A tryptophan on a β-strand, with an arginine and tyrosines on the strands nearby, marks the binding site on archaeal ribonuclease P protein component 2. This target is a subunit of the enzyme that trims the 5′ ends of precursor tRNAs.

Target sequence: MKYRIPKSMRDKKRYLKVRLIAETTFTQDEVRHALWGSLLQLVGDLGASRTQTWVSSWEEEPGEGYVRCAIPAVDTVIVALKLITEMRKSHVTFVIEGVSGTIKSLRNAPDGAKIK

Starting minibinder, 73 residues: QYYFEFKSEDDIIDGMFDLMEEALKLSASEFRKEFANFMKAAESVFEKTGNEKLKKNIESEAEFVLSLIEANQ

Modelled complex:
């Protein structure tokens, strides 16, 4: 099998730029766990798997990173993120700063990417 | 066997998302091989940009994925 970055895969995915507002820092693994747990509660095991949701490039300070998911799942993932109000007994708030088909668009926006 | 070609840091990040998603189908040995190929392909971009923070993040993500694969074997 030959690995490439397939156009069809990227054309079927969206990137969300996500910021976490909290009084302490959280690791990428903690963010992945919290998001997956919220997705499970929202849409169940099969629903969560179908979203094809991944977290990467998480920076603990200032608390931001990227989430990639299937295009039909964008609204579900946004809701799942907003439903996370507590991690490790501390109040948290996730903010979606932008949604785009490319990481480049999200990186270059001064106040967040325009939604496209 | 995967083929990697990266022109920018954004390509590397996109590629890592793809590799992590595909890793669920790989053995630990296969993943180690494919990640080595990934980093070899990314080398010129990292040398050009000097972005050690991204490089360390990618390496950390690979270790996380590898631990998941090994836990399932």
């Amino acid at each position: 099998m030959k690995y490439r970055i397939p156009k069809s895969m990227r054309d079927k995915k969206r990137y969300l730029k996500v910021r976490l507002i909290a009084e302490t820092t959280f690791t990428q693994d903690e963010v992945r766990h919290a998001l997956w747990g919220s997705l499970l509660q929202l849409v169940g095991d099969l629903g969560a798997s179908r979203t094809q949701t991944w977290v990467s490039s998480w920076e603990e300070e200032p608390g931001e990173g990227y989430v990639r998911c299937a295009i039909p799942a964008v609204d579900t993932v946004i809701v799942a993120l907003k439903l996370i109000t507590e991690m490790r007994k501390s109040h948290v708030t996730f903010v979606i700063e932008g949604v785009s088909g490319t990481i480049k668009s999200l990186r270059n926006a001064p106040d967040g990417a325009k939604i496209k | 066997q995967y083929y990697f070609e990266f022109k920018s840091e954004d390509d590397i990040i996109d590629g890592m998302f793809d590799l992590m998603e595909e890793a669920l189908k790989l053995s630990a040995s296969e993943f180690r091989k494919e990640f080595a190929n990934f980093m070899k392909a990314a080398e010129s971009v990292f040398e050009k940009t000097g972005n050690e923070k991204l490089k360390k993040n990618i390496e950390s993500e690979a270790e996380f994925v590898l631990s998941l694969i090994e836990a399932n074997q």

The binder's first helix lies across that tryptophan, W54, and the target's Y15, Y66 and R68, while its third helix runs past the target's S56, E59 and R32. Each design changes the template, meaning the best binder so far, and is compared with it. All structures and effects described here are predictions and may not reflect real binding.

## Design 1: position 19

The binder with L to F at position 19 is expected to bind the target less avidly than the template. The binder's L19 sits in helix 1 without a lasting contact to the target, and with phenylalanine there the complex cannot be modelled reliably. The ring may disturb the binder's own packing, but the contacts offer no explanation. L19 stays.

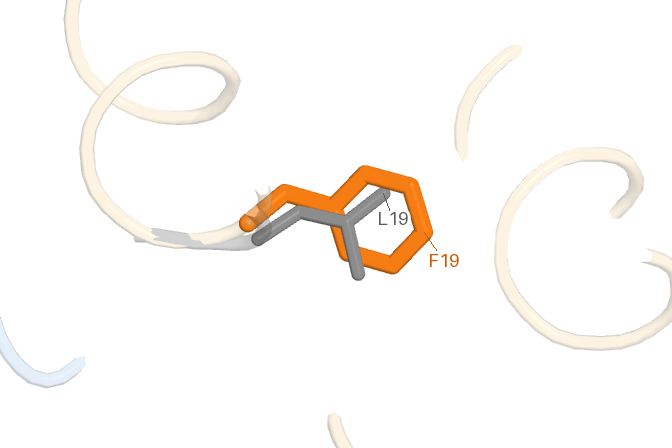
L to F at position 19, with the old side chain gray and the new one orange; target residues, blue in other close-ups, are too distant to appear. These views use one predicted model apiece and draw its polar contacts as dashes; some don't hold up in repeat predictions, and the text doesn't count them.

## Design 2: positions 14 and 53

The variant with D to N at position 14 and K to Q at position 53 is predicted to bind less avidly than the template. In helix 1, D14 forms a salt bridge with the target's R10 and a hydrogen bond with its Y15. In helix 3, K53 pairs with the target's E59. Neutral amides cannot form salt bridges, which may be why the variant's placement is uncertain. Either change could be responsible, and neither is kept.

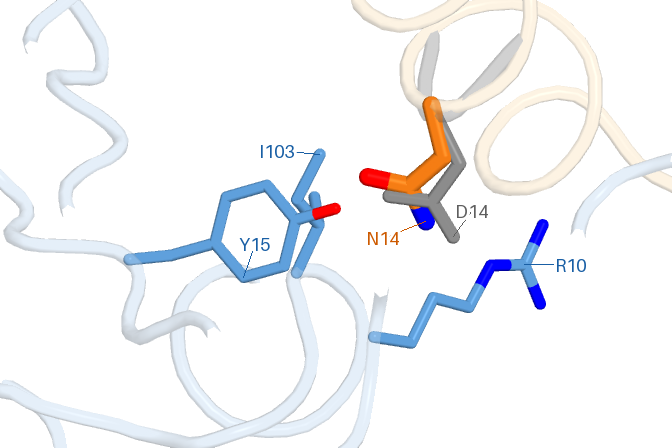
D to N at position 14, laid onto the template's pose beside target R10, Y15 and I103.

## Design 3: position 7

Introducing K to E at position 7 leaves predicted affinity about the same. Neither side chain engages the target steadily from this loop, which probably explains why reversing the charge matters little. A backbone hydrogen bond between binder Y3 and target Y3 disappears without evident cost. The template keeps K7.

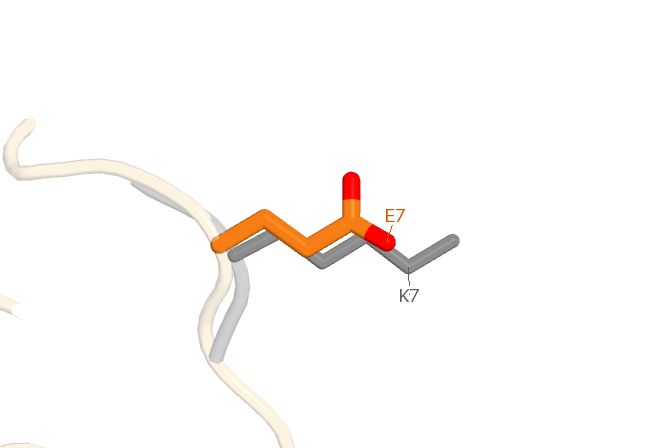
K to E at position 7, with no target residue near enough to draw.

## Design 4: position 9

Per the model, E to A at position 9 probably impairs recognition of the target. E9, in helix 1, only grazes the target's R107, yet the alanine variant has no dependable binding position. Longer-range attraction to the arginine might contribute, though so faint a contact does not settle the matter. The change is dropped.

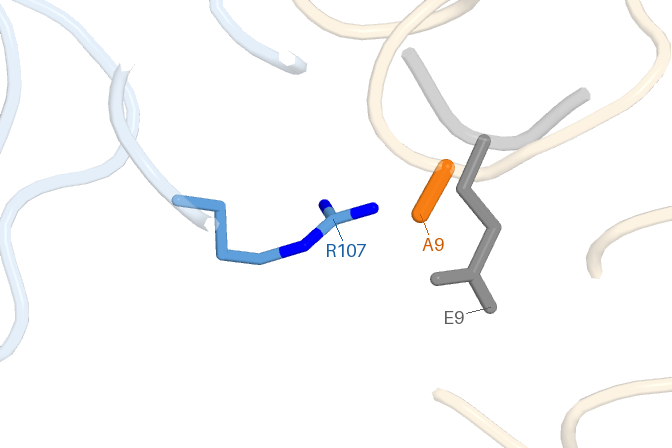
E to A at position 9, near target R107.

## Design 5: position 21

Against the template, E to D at position 21 wins on predicted binding. E21, in helix 1, forms salt bridges with the target's K13 and R68. Aspartate, shorter by a methylene group, preserves these and adds a hydrogen bond to the target's W54. The shorter arm seems to hold the carboxylate where it can meet the indole NH as well as the positive charges.

Elsewhere, binder F17 gains contact with target V55, while binder E61 loses its hold on target S56, among other shifts. This design becomes the template.

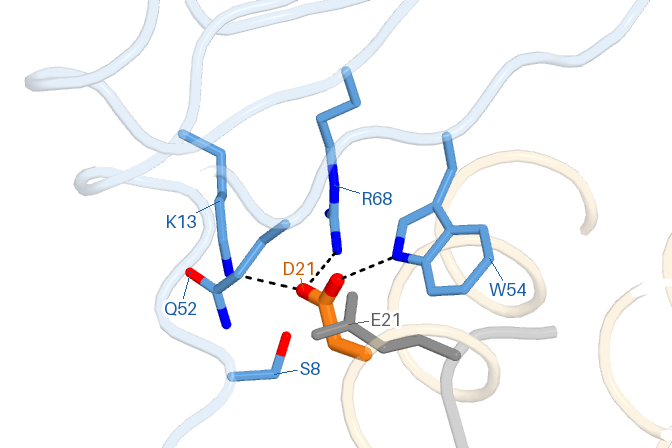
E to D at position 21, among target K13, Q52, W54 and R68.

## Design 6: position 20

The binder with M to F at position 20 is expected to bind far less avidly than the template. M20, in helix 1, rests against the target's W54, and the phenylalanine variant cannot be placed with confidence. A flexible methionine can mould itself to an indole, whereas a rigid ring may not fit the same space. M20 stays.

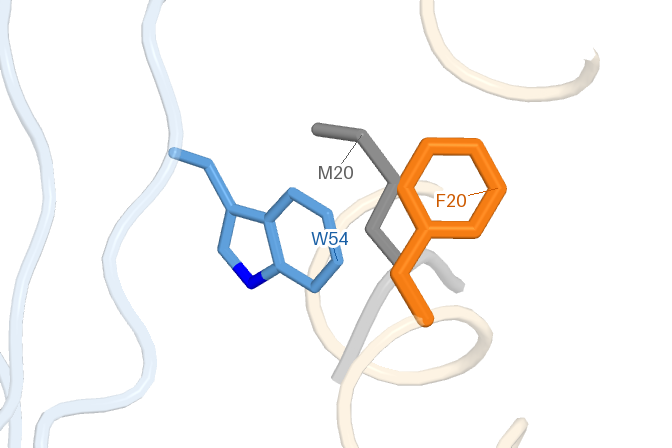
M to F at position 20, beside target W54.

## Design 7: positions 53 and 61

The variant with K to N at position 53 and E to D at position 61 is predicted to bind more avidly than the template. Both lie in helix 3. N53 gives up the salt bridge to the target's E59 and hardly reaches that residue. D61 retains glutamate's hydrogen bond to target Q28 and salt bridge to R32, and now also touches and hydrogen-bonds to target S56.

A better fit of the shorter acid may outweigh the lost charge pair, but the changes are not tested separately. Both enter the template.

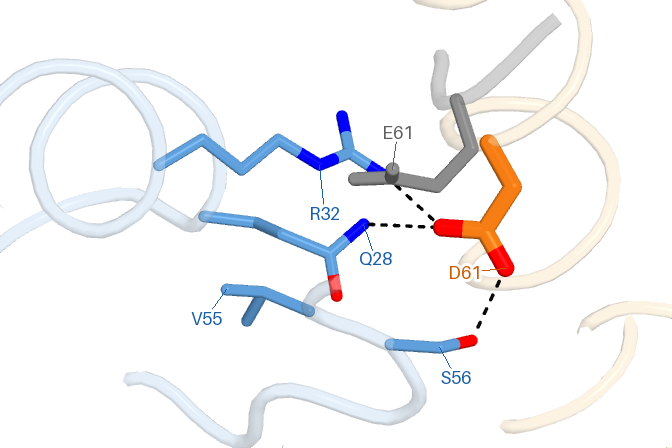
E to D at position 61, with target Q28, R32, V55 and S56.

## Design 8: position 18

Introducing D to V at position 18 decreases predicted affinity. In the template, this helix 1 aspartate forms salt bridges with the target's R10 and R68 and lies against its I5. Valine keeps only the I5 contact, and the hydrogen bond from the backbone of binder F17 to R68 also goes. A hydrocarbon side chain probably leaves the arginines short of a partner, so D18 remains.

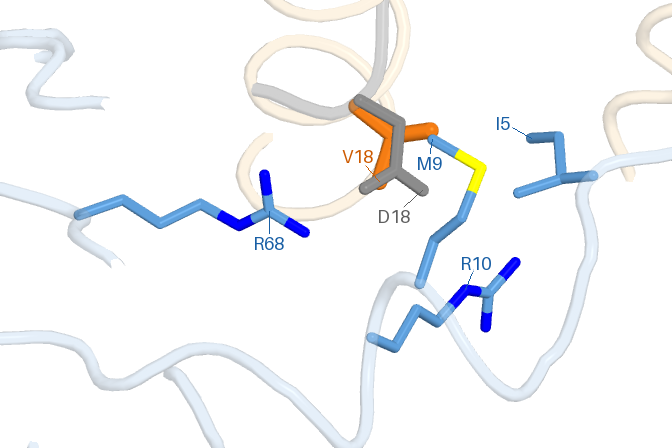
D to V at position 18, with target I5, M9, R10 and R68.

## Design 9: positions 57 and 61

Per the model, N to Y at position 57 with D to Y at position 61 probably impairs recognition severely. Binder N57 touches target S57 and hydrogen-bonds to the backbone of target W58, while D61 links the target's Q28, R32 and S56. With the tyrosines, no trustworthy arrangement emerges. Crowding of this polar patch and loss of the charge are both plausible causes, and neither change can be singled out. The template stands.

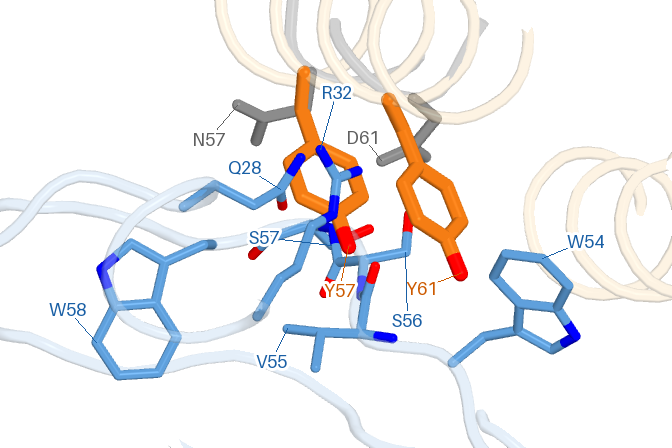
N to Y at position 57 and D to Y at position 61, laid onto the template's pose near target Q28, R32, S56, S57 and W58.

## Design 10: position 21

Against the template, D to F at position 21 loses on predicted binding by a wide margin. Phenylalanine can reproduce neither aspartate's salt bridges to target K13 and R68 nor its hydrogen bond to W54, and the model is unsure where the variant sits. Taken with the earlier glutamate, this suggests that the position needs a negative charge, preferably on a short side chain. D21 is retained.

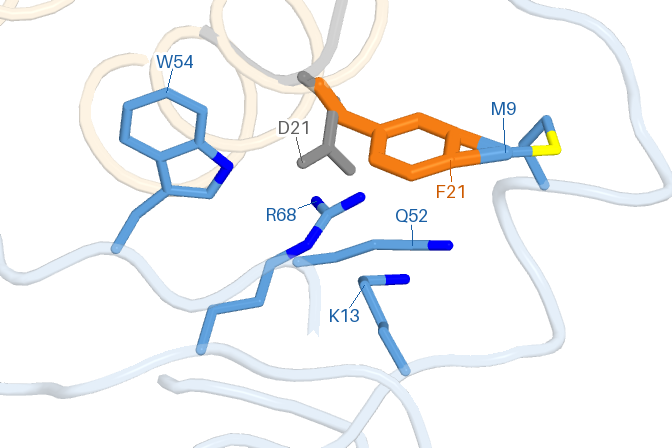
D to F at position 21, among target K13, Q52, W54 and R68.

## Design 11: position 14

The binder with D to E at position 14 is expected to bind more avidly than the template. At this stage D14 only hydrogen-bonds to the target's Y15. Glutamate instead lies against Y15 and I103 and hydrogen-bonds to the target's backbone at I103, apparently thanks to its extra reach. The longer acid is favored here and the shorter at position 21, so length is worth testing site by site. E14 joins the template.

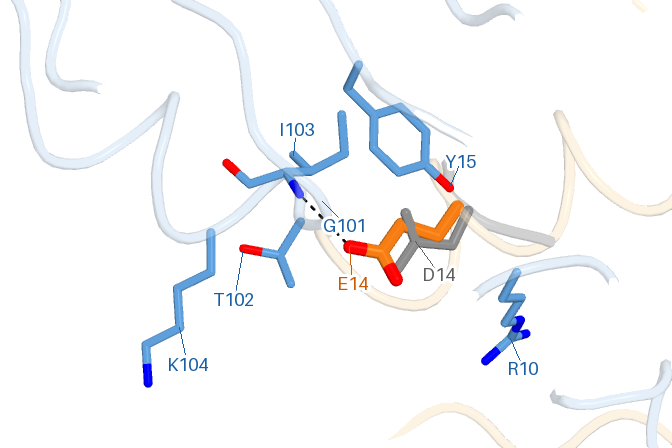
D to E at position 14, near target R10, Y15, T102 and I103.

## Design 12: position 2

The variant with Y to F at position 2 is predicted to bind about as well as the template. In the binder's opening loop, either ring leans on the target's I5, and phenylalanine also meets the target's Y3. Neither the hydroxyl nor the added contact appears to matter much. The template keeps Y2.

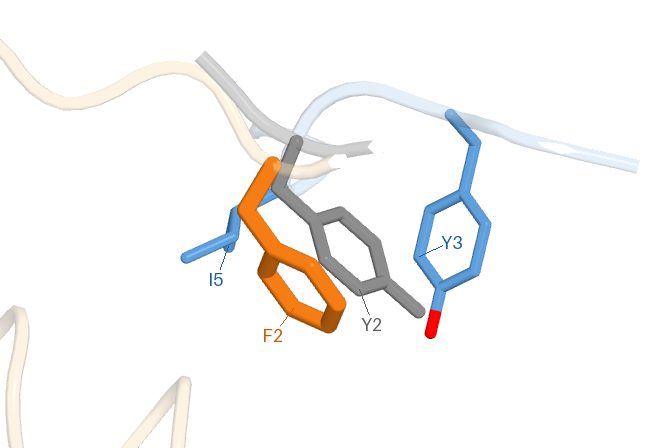
Y to F at position 2, beside target Y3 and I5.

## Design 13: positions 14 and 15

Introducing E to Y at position 14 and G to H at position 15 sharply decreases predicted affinity. Y14 preserves glutamate's contacts and adds target T102, while binder position 15 has no stable partner before or after. Along helix 1, however, D10 parts from target K104, F17 parts from V67, and D18 loses its salt bridge to R10. Added bulk may shift the helix, or the missing charge may matter; the pair does not separate these possibilities. Both changes are dropped.

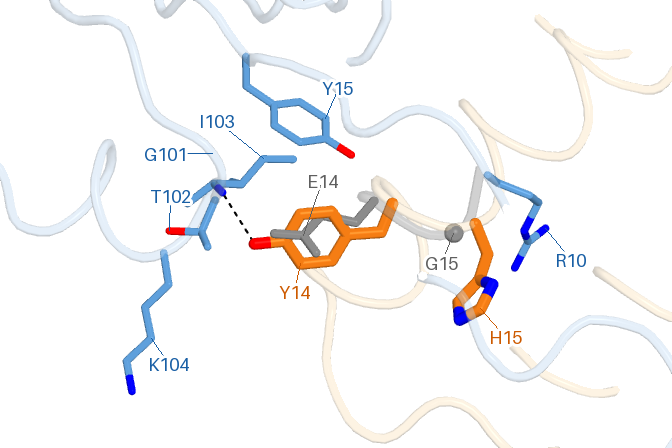
E to Y at position 14 and G to H at position 15, near target R10, Y15, T102 and I103.

## Design 14: position 57

Per the model, N to S at position 57 probably enhances recognition of the target. In the current template, the asparagine merely rests on target S57. Serine keeps that contact, hydrogen-bonds to the same residue's backbone, and bonds to target Q28 through both its own backbone and its hydroxyl. Nearby, binder N53 gains a hydrogen bond to the backbone of target W58. A small polar side chain seems to let helix 3 settle more snugly, and the change is carried forward.

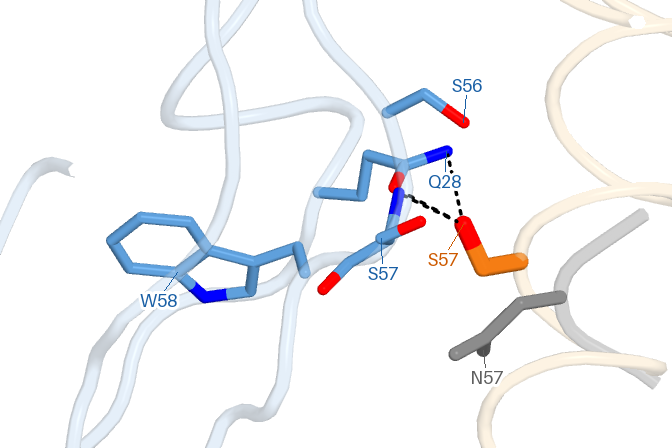
N to S at position 57, with target Q28, S56, S57 and W58.

## Design 15: position 17

Against the template, F to A at position 17 loses heavily on predicted binding. From helix 1, F17 spreads over the target's Y15, W54, V55, S56, Y66, V67 and R68. Alanine reaches only Y15 and R68, although the backbone hydrogen bond to R68 survives. This points to the buried ring as a main anchor, covering a surface that a methyl group cannot. F17 stays.

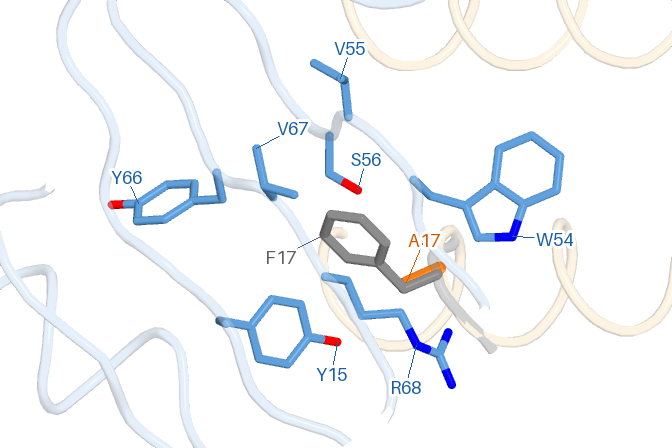
F to A at position 17, facing target Y15, W54, S56, Y66 and R68.

## Design 16: position 48

The binder with K to R at position 48 is expected to bind about as avidly as the template. This helix 2 position makes no persistent contact with the target in either form, and the positive charge is conserved, so there is little reason for a difference. K48 is kept.

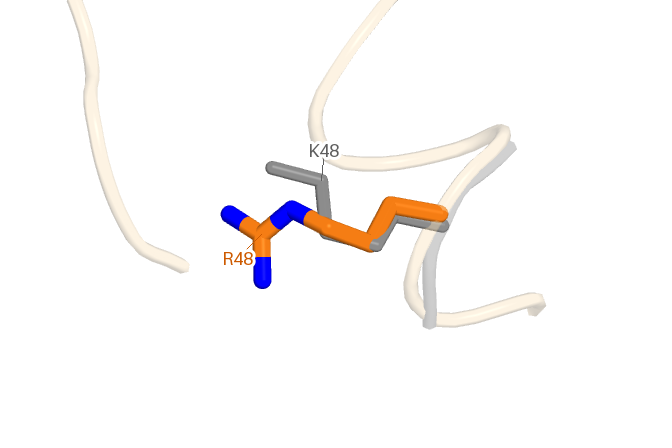
K to R at position 48, with no target residue close enough to show.

## Design 17: positions 14 and 57

The variant with E to L at position 14 and S to H at position 57 is predicted to bind far less avidly than the template. L14 touches the target's R10, Y15 and I103 but cannot make glutamate's hydrogen bond to the I103 backbone, and binder D10 comes away from I103 and K104. H57 trades serine's side-chain bonds to target Q28 and S57 for packing and a bond to the W58 backbone. The new contacts seem not to repay those lost, though each change's share is unknown. Neither is adopted.

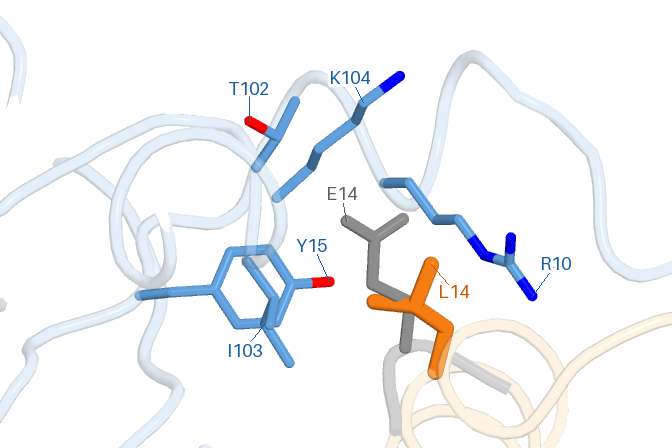
E to L at position 14, near target R10, Y15, I103 and K104.

## What the target wants from a binder

The best binder overall is design 14, which is predicted to bind far better than the starting sequence. It carries D to E at position 14, E to D at position 21, K to N at position 53, N to S at position 57 and E to D at position 61, and its interface is modelled with confidence.

Final sequence: QYYFEFKSEDDIIEGMFDLMDEALKLSASEFRKEFANFMKAAESVFEKTGNENLKKSIESDAEFVLSLIEANQ

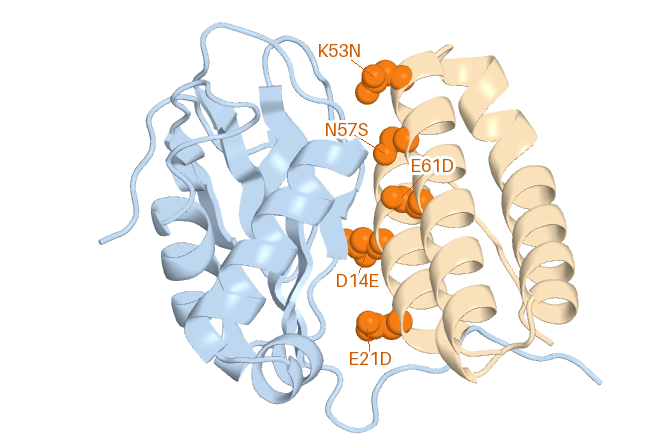
The whole final complex, with the target pale blue, the binder pale orange and the side chains that differ from the start as orange spheres.

The predictions favor a hydrophobic centre bordered by acids. In helix 1, that means an aromatic ring at position 17 to cover the target's strands and a flexible methionine at 20 against target W54, which the binder's F64, V65 and L68 also touch. Aspartates at 18 and 21 meet the target's R68, with D21 also reaching K13 and W54. A longer glutamate at 14 reaches the backbone of target I103, and D10, never varied here, pairs with target R107.

In helix 3, the predictions favor short polar side chains: serine at 57 and aspartate at 61, the latter tested together with asparagine at 53. These face the target's Q28, R32 and the stretch from S56 to E59.

The changes to avoid are shrinking F17, replacing the acids at 18 or 21 with hydrophobic residues, and putting phenylalanine at 20. Bulky or hydrophobic replacements at 14, 57 and 61 also fare poorly, though they are seen only in pairs. Positions 2, 7 and 48 tolerate the changes tried, but L19 and E9 are best left alone despite having little or no contact with the target.